# Nanobody variants against a bacterial N-acetyltransferase

The target is a bacterial N-acetyltransferase: MIAPDLTPPAPITVGLELSNFDSGEFSLNEWLKRRAFKNHAAGASRCFVVCAGTEVIGYYSLSAGAVSHEAAPKAMRRNMPDPLPVLLLGRLAVDKRHHNRGIGQAILRDAMLRAVNVSGDAGVFALLVHALSDPAKQFYLSRGFVESPLQPMTLIMTLETVRSILAEPD

The starting nanobody, numbered sequentially along its chain, is: EVKLVESGGGLVQPGGSLRLSCAASGFDFMYYNFGWYRQTPGKQRDLVADITHLLVWNYGDSVKGRFTISRDNTKNTVYLQMNSLKPEDTAVYYCAAKYGDEPEYEYWGQGTQVTVSS

Folding the sequences together gives this model.
């Protein structure tokens, strides 16, 4: 799915070129440049990058979190703890120069594989994302996420759905 | 520029109610967790209530059952509904924001005075 000239998603490291990254969303650009490595190193949020050479052209972050029953779809909260343990896909961004190459979809697939792997060792029931724009929201809705009842720009996908999607034939 | 602006404080009699608002601007509100803190002169700020960006909340023991924290992502505003107010609730109330579960609050408002007296 990711082009052969790009690295697969890997943990952020020192020495990567970040300065020209432009996803089209200022806050996603600034988070990568100013916070990503610090949060990754501190363990607050893990950041994974896709590179062309040493230049970051896409990234996502994962952190542990919890969502209240009120913010979770009714079906997700049945017989589940309150709050419901989740993995937060805190950010997902692709540089504008590389849009329409399927990189966003490939990055999301990597996050889904990693979420399933974590769920084998820890209680995690869903993957959760905040969409910063309507196009971002539609991207996630088309890929198995559903709206939070109380937070329409917050989108949730159960790990059951994640596993089902990952099991589909290519 | 990031701003947190509290409003809604004032003078109220014991047993009364007030609603505090914290209007936030200058950052992506939906990624931030918020807290209400209160401080009396010469003392440290005490947690009153907090709420995560995923609507998980917590309350200080002295306010449980009387206070309700909430947030509205469409208005970029956090609220504290204070009912059954007591003289002990008299303090300056501060709104604070931090990105996710980062250990320290990044932004603080200027505070709004709440005074409960007969």
């Amino acid at each position: 799915m990711i082009a052969p000239d790009l690295t697969p998603p890997a943990p952020i490291t020192v020495g990567l070129e970040l300065s020209n990254f432009d996803s089209g969303e200022f806050s996603l650009n600034e988070w990568l440049k100013r916070r990503a490595f610090k949060n990754h190193a501190a363990g607050a949020s893990r950041c994974f990058v896709v590179c062309a050479g040493t230049e970051v052209i896409g990234y996502y972050s994962l952190s542990a979190g919890a969502v209240s029953h009120e913010a979770a779809p009714k079906a997700m909260r049945r017989n589940m703890p309150d709050p419901l343990p989740v993995l937060l896909l805190g950010r997902l961004a692709v540089d504008k120069r590389h849009h329409n190459r399927g990189i966003g979809q490939a990055i999301l697939r990597d996050a889904m594989l990693r979420a399933v792997n974590v769920s084998g060792d820890a209680g995690v029931f869903a993957l959760l994302v905040h969409a910063l724009s309507d196009p971002a929201k539609q991207f996630y809705l088309s890929r198995g996420f559903v709206e939070s009842p109380l937070q329409p720009m917050t989108l949730i996908m159960t790990l059951e759905t994640v596993r089902s999607i990952l099991a589909e034939p290519d | 520029e990031v701003k947190l602006v509290e409003s809604g404080g004032g003078l109220v009699q014991p047993g009364g109610s007030l609603r505090l608002s914290c209007a936030a601007s200058g950052f992506d509100f939906m990624y931030y967790n918020f807290g209400w803190y209160r401080q009396t002169p010469g003392k440290q700020r005490d947690l009153v209530a907090d709420i995560t960006h995923l609507l998980v909340w917590n309350y200080g023991d002295s306010v449980k059952g009387r206070f309700t924290i909430s947030r509205d992502n469409t208005k970029n505003t956090v609220y504290l509904q204070m009912n059954s107010l007591k003289p002990e609730d008299t303090a300056v109330y501060y709104c604070a924001a931090k990105y996710g579960d980062e250990p320290e609050y990044e932004y603080w408002g200027q505070g709004t005075q709440v005074t409960v007296s007969s």

Every structure and effect on binding below is computed rather than measured.

## Design 1

Q: The binder's Leu55, in CDR2, lies against the target's Ala71, Leu150 and Gln151, and its backbone hydrogen-bonds to Ser68. What does Leu55 to Ser do?

A: It is predicted to weaken binding, so the starting sequence remains the incumbent. The complex cannot be modelled reliably, but serine may be too small and polar for this patch.

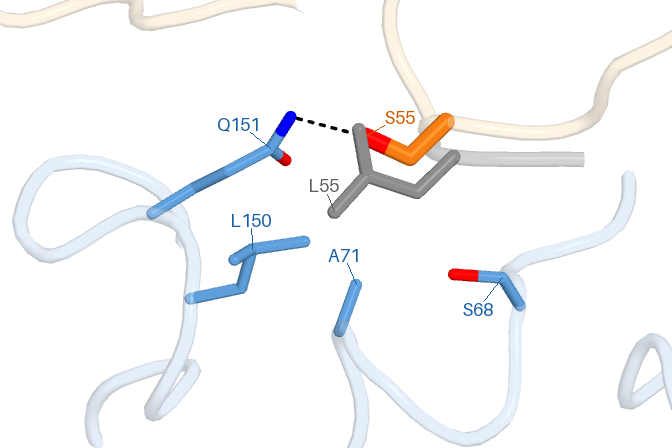
Leu55 (old side chain, gray) to Ser (new, orange), with the target's Ser68, Ala71, Leu150 and Gln151 in blue. Each close-up shows one of several predicted models, with close polar atoms joined by dashes; the description keeps to bonds found in a majority of the models.

## Design 2

Q: His53 in CDR2 rests on the target's His130 and hydrogen-bonds to it, while its backbone bonds to Gln151. How does His53 to Arg fare?

A: The mutation is predicted to be harmful. No trustworthy binding geometry emerges, so a poor fit for the long, charged arginine is only a guess.

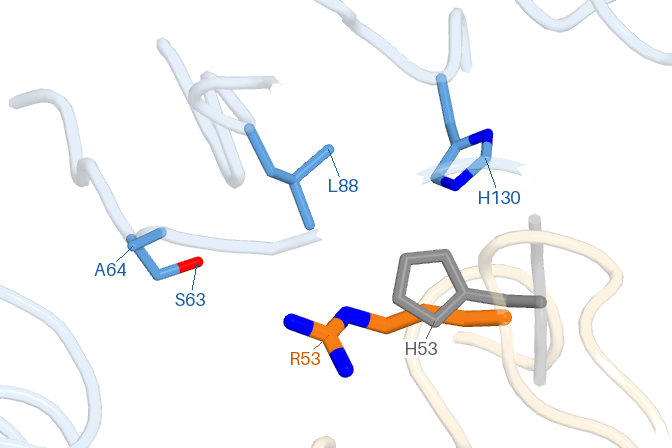
His53 to Arg, beside the target's Leu88 and His130.

## Design 3

Q: Does Leu55 to Ile matter, given that leucine touches the target's Ala71, Leu150 and Gln151?

A: Yes, it is predicted to weaken binding. Isoleucine keeps Ala71, Gln151 and the backbone bond to Ser68 but misses Leu150, suggesting that reach matters as well as hydrophobicity.

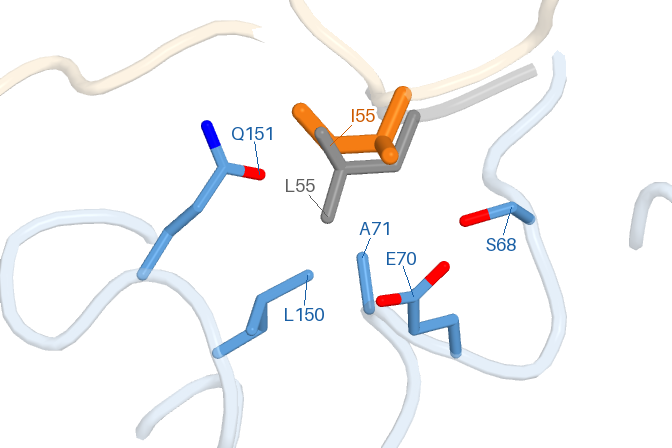
Leu55 to Ile, with the target's Ala71, Leu150 and Gln151.

## Design 4

Q: Tyr99 in CDR3 leans on the target's Trp31 and Arg91. What follows from Tyr99 to Asp?

A: This design is predicted to strengthen binding and becomes the incumbent. Aspartate forms salt bridges with the target's Arg35 and Arg91, whose positive charge probably suits a carboxylate better than a ring.

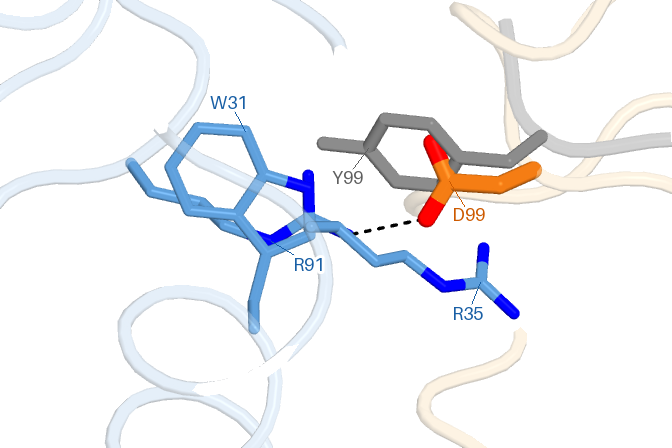
Tyr99 to Asp, among the target's Trp31, Arg35 and Arg91.

## Design 5

Q: Leu54 in CDR2 nestles against the target's Ala66, Val67 and Leu128, with a backbone-to-backbone hydrogen bond to Ser68. What does Leu54 to Gln do?

A: It is predicted to be harmful. Glutamine bonds to the backbone of the target's Ala66 and touches Leu88, which apparently cannot replace leucine's nonpolar packing and the Ser68 bond.

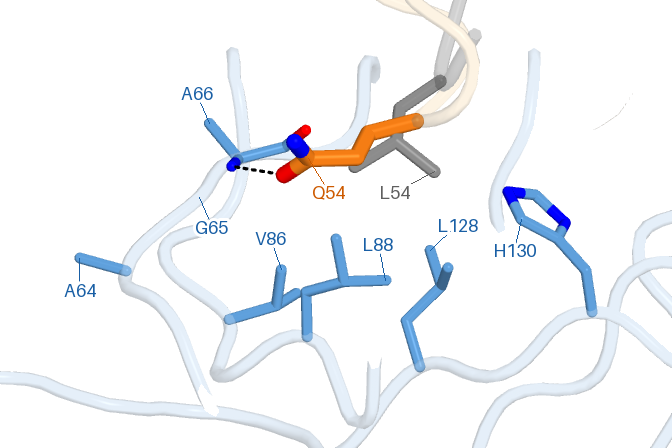
Leu54 to Gln, near the target's Ala66, Leu88 and Leu128.

## Design 6

Q: The incumbent's Asp99 pairs with the target's Arg35 and Arg91. How does Asp99 to Arg compare?

A: The charge reversal is predicted to weaken binding greatly. The salt bridges vanish, the new arginine sits close to Arg91, and the binder shifts on the target. Repulsion between like charges is the likely cause.

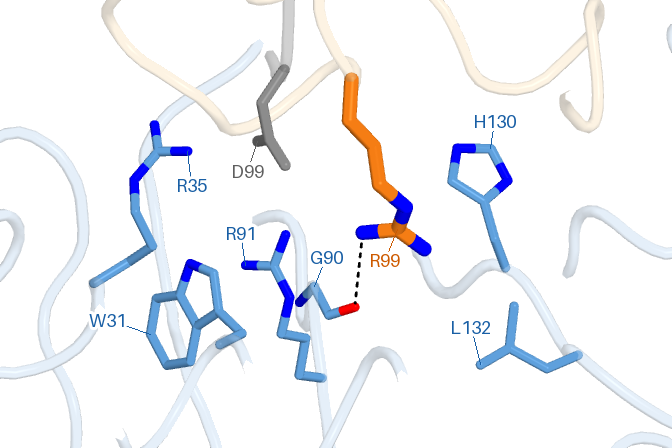
Asp99 to Arg, with the target's Trp31, Arg35 and Arg91.

## Design 7

Q: The binder's His53 now touches the target's Leu88 and hydrogen-bonds to His130 and, through its backbone, Gln151. What about His53 to Met?

A: Methionine is predicted to be harmful. It contacts Leu88 and His130 and keeps the Gln151 bond, so the missing side-chain hydrogen bond to His130 is the probable cost.

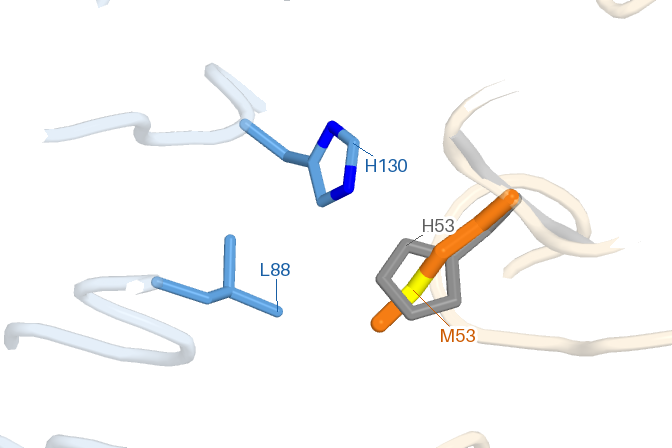
His53 to Met, next to the target's Leu88 and His130.

## Design 8

Q: Met30 in CDR1 contacts the target's His130, Ala131 and Leu132, and its backbone bonds to His130. What is the effect of Met30 to Ile?

A: The mutation is predicted to be helpful and is carried forward. Isoleucine keeps the His130 interactions and trades Ala131 and Leu132 for the target's Met153. A stiffer side chain may settle more easily, though the contacts alone do not explain the gain.

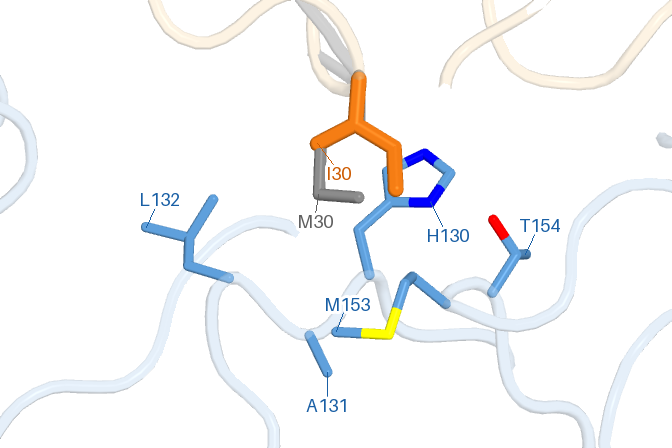
Met30 to Ile, with the target's His130, Ala131, Leu132 and Met153.

## Design 9

Q: With the binder's Leu54 seated on the target's Ala66, Val67 and Leu128, how does Leu54 to Phe fare?

A: The ring is predicted to weaken binding. It loses Ala66 but adds the target's Leu88, His130 and Thr154, and the Ser68 backbone bond survives. The binder's His53 loses Leu88 and its Val56 loses Ser68, hinting that the bulk disturbs its neighbours.

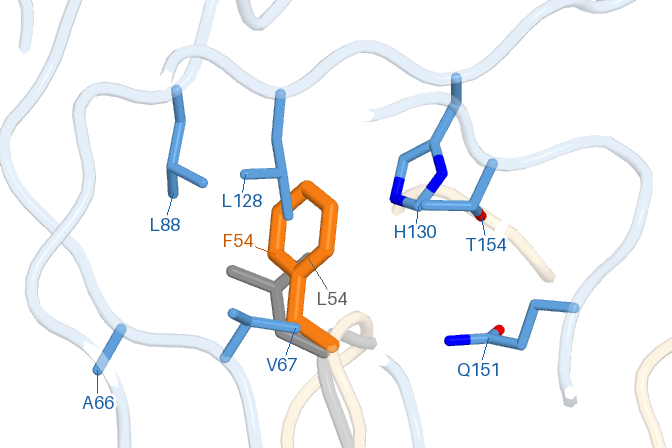
Leu54 to Phe, amid the target's Ala66, Val67, Leu88, Leu128 and His130.

## Design 10

Q: What does Leu54 to Tyr do at that same target patch of Ala66, Val67 and Leu128?

A: It too is predicted to be harmful. Tyrosine touches the target's Ala66 and Leu88, giving up Val67, Leu128 and the Ser68 backbone bond. The site seems to prefer a nonpolar side chain of leucine's size.

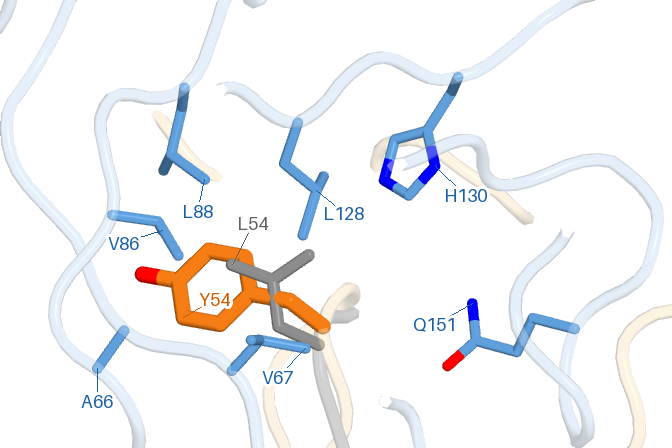
Leu54 to Tyr, with the target's Ala66, Val67, Leu88 and Leu128.

## Design 11

Q: Trp57 in CDR2 grazes the target's Glu70. What happens with Trp57 to Glu?

A: The swap is predicted to be harmless but brings no gain, so the incumbent stays. Glutamate finds no lasting partner, and tryptophan probably had little to lose.

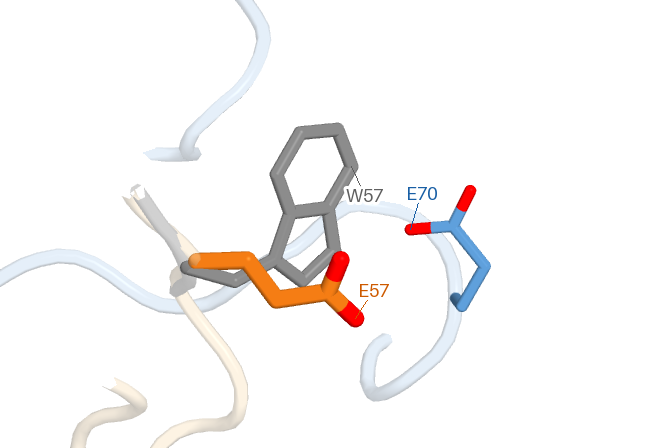
Trp57 to Glu, shown with the target's Glu70.

## Design 12

Q: In the current incumbent, Asp99 forms a salt bridge with the target's Arg91. How does Asp99 to Ser compare?

A: Serine is predicted to weaken binding. It only brushes the target's Arg35 and Arg91. The binder's Asp101 takes up a salt bridge with Arg91, but that apparently does not make up for the charge lost at position 99.

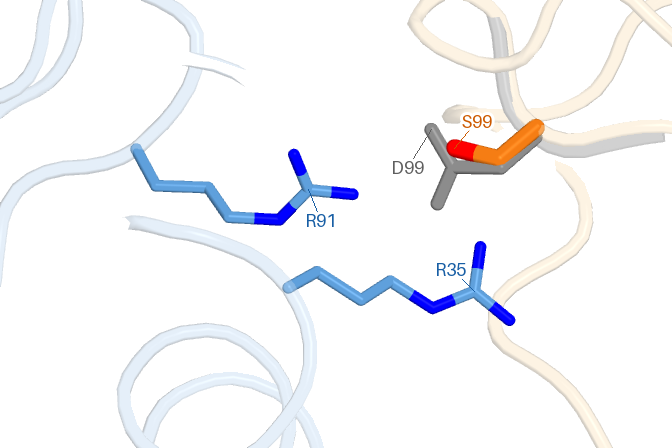
Asp99 to Ser, near the target's Arg35 and Arg91.

## Design 13

Q: The binder's Leu55 still meets the target's Ala71, Leu150 and Gln151. What does Leu55 to Phe do?

A: It is predicted to leave binding about the same, and leucine is retained. Phenylalanine preserves those contacts and the backbone bond to Ser68, consistent with a need for a hydrophobic side chain that reaches Leu150.

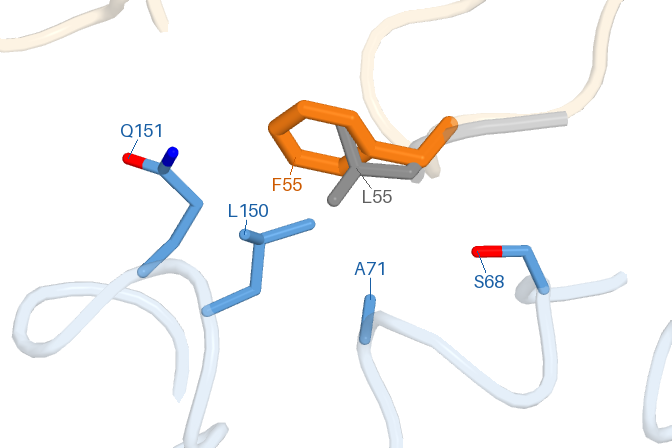
Leu55 to Phe, beside the target's Ser68, Ala71, Leu150 and Gln151.

## Design 14

Q: Gly100 in CDR3 has no persistent contact with the target. What follows from Gly100 to Tyr?

A: Tyrosine is predicted to strengthen binding, making this design the incumbent. Its ring lies against the target's Leu88 and Gly90, probably filling space that glycine leaves empty.

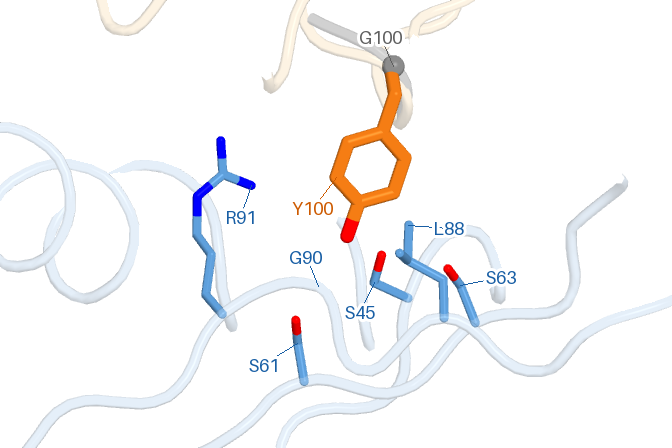
Gly100 to Tyr, with the target's Leu88, Gly90 and Arg91.

## Design 15

Q: Asp101 in CDR3 hydrogen-bonds to the target's Asn39 and Ser45 and touches Ala44. How does Asp101 to Lys fare?

A: This mutation is predicted to be very harmful. Lysine keeps Ala44 and reaches the target's Ser63 and Ala64 backbone, but the Asn39 and Ser45 bonds go, as does the bridge from the binder's Asp99 to Arg35. A long cation probably upsets the polar network on this basic surface.

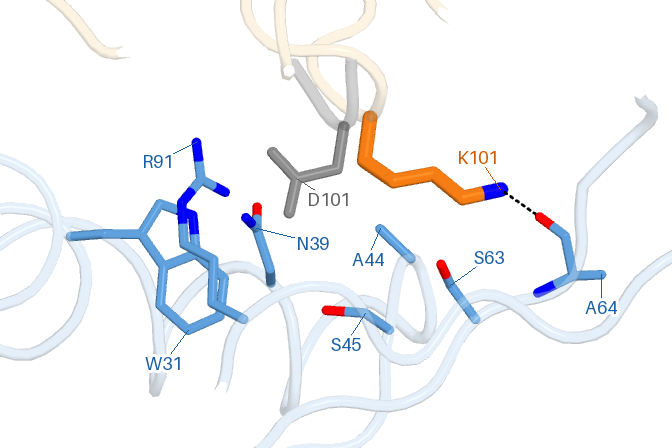
Asp101 to Lys, among the target's Asn39, Ala44, Ser45, Ser63 and Ala64.

## Design 16

Q: Val56 in CDR2 sits against the target's Val67, Ser68 and Pro83. What about Val56 to Tyr?

A: The change is predicted to weaken binding. Of those partners only Pro83 remains, and the binder's Ile30 loses its backbone bond to the target's His130. Tyrosine may be too large to tuck in as valine does.

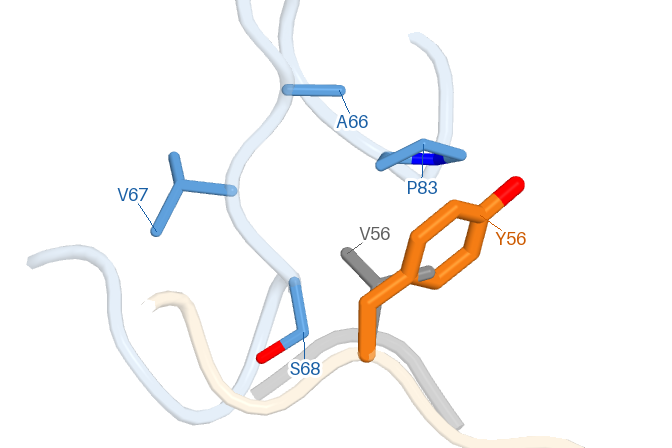
Val56 to Tyr, near the target's Val67, Ser68 and Pro83.

## Design 17

Q: The binder's Trp57 now rests on the target's Glu70. What is the effect of Trp57 to Gln?

A: Predicted binding is essentially unchanged, and the incumbent stands. Glutamine hydrogen-bonds to Glu70, apparently an even trade for the packing.

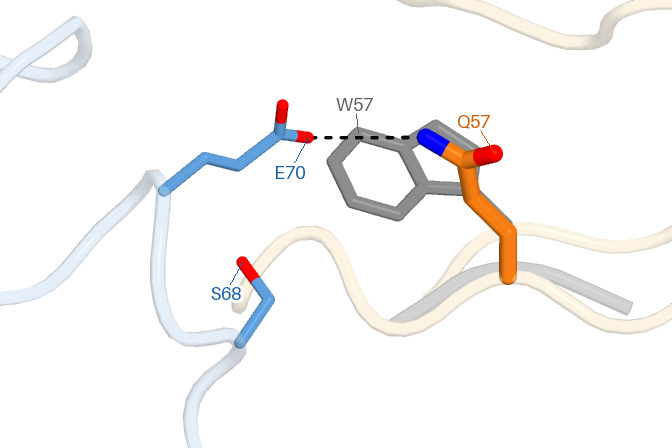
Trp57 to Gln, with the target's Ser68 and Glu70.

## What this target wants

The best overall is design 14, which combines Met30 to Ile, Tyr99 to Asp and Gly100 to Tyr. Its interface is confidently modelled, and it is predicted to bind far better than the starting nanobody.

Its sequence is: EVKLVESGGGLVQPGGSLRLSCAASGFDFIYYNFGWYRQTPGKQRDLVADITHLLVWNYGDSVKGRFTISRDNTKNTVYLQMNSLKPEDTAVYYCAAKDYDEPEYEYWGQGTQVTVSS

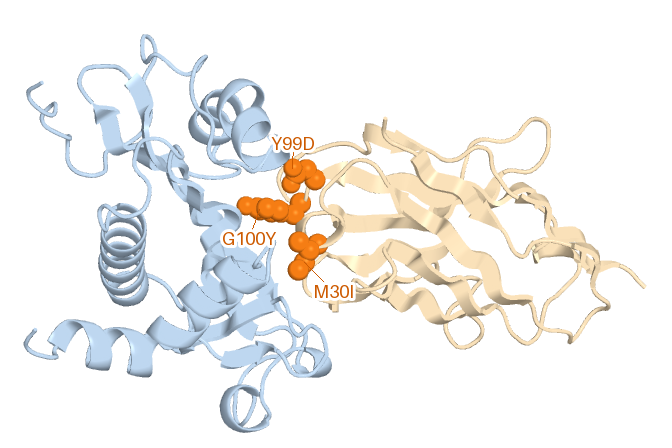
The final complex, with the target pale blue, the binder pale orange and the mutated Ile30, Asp99 and Tyr100 as orange spheres.

The predictions favor an acidic CDR3. The binder's Asp99, Glu102 and Glu106 engage the target's basic patch of Arg35, Lys38 and Arg91, Asp101 bonds to its Asn39 and Ser45, and Tyr100 covers its Leu88 and Gly90.

Around the target's His130, they favor a hydrogen-bonding histidine at binder position 53 and isoleucine at 30, alongside Tyr31. In CDR2 they prefer closely fitted hydrophobic residues: leucine at 54, leucine or phenylalanine at 55, and valine at 56. Position 57 tolerates both replacements tried.

In the binder, they disfavor positive charge at 99 or 101 most strongly. They also count against an uncharged residue at 99, arginine or methionine at 53, glutamine or aromatic rings at 54, serine or isoleucine at 55, and tyrosine at 56.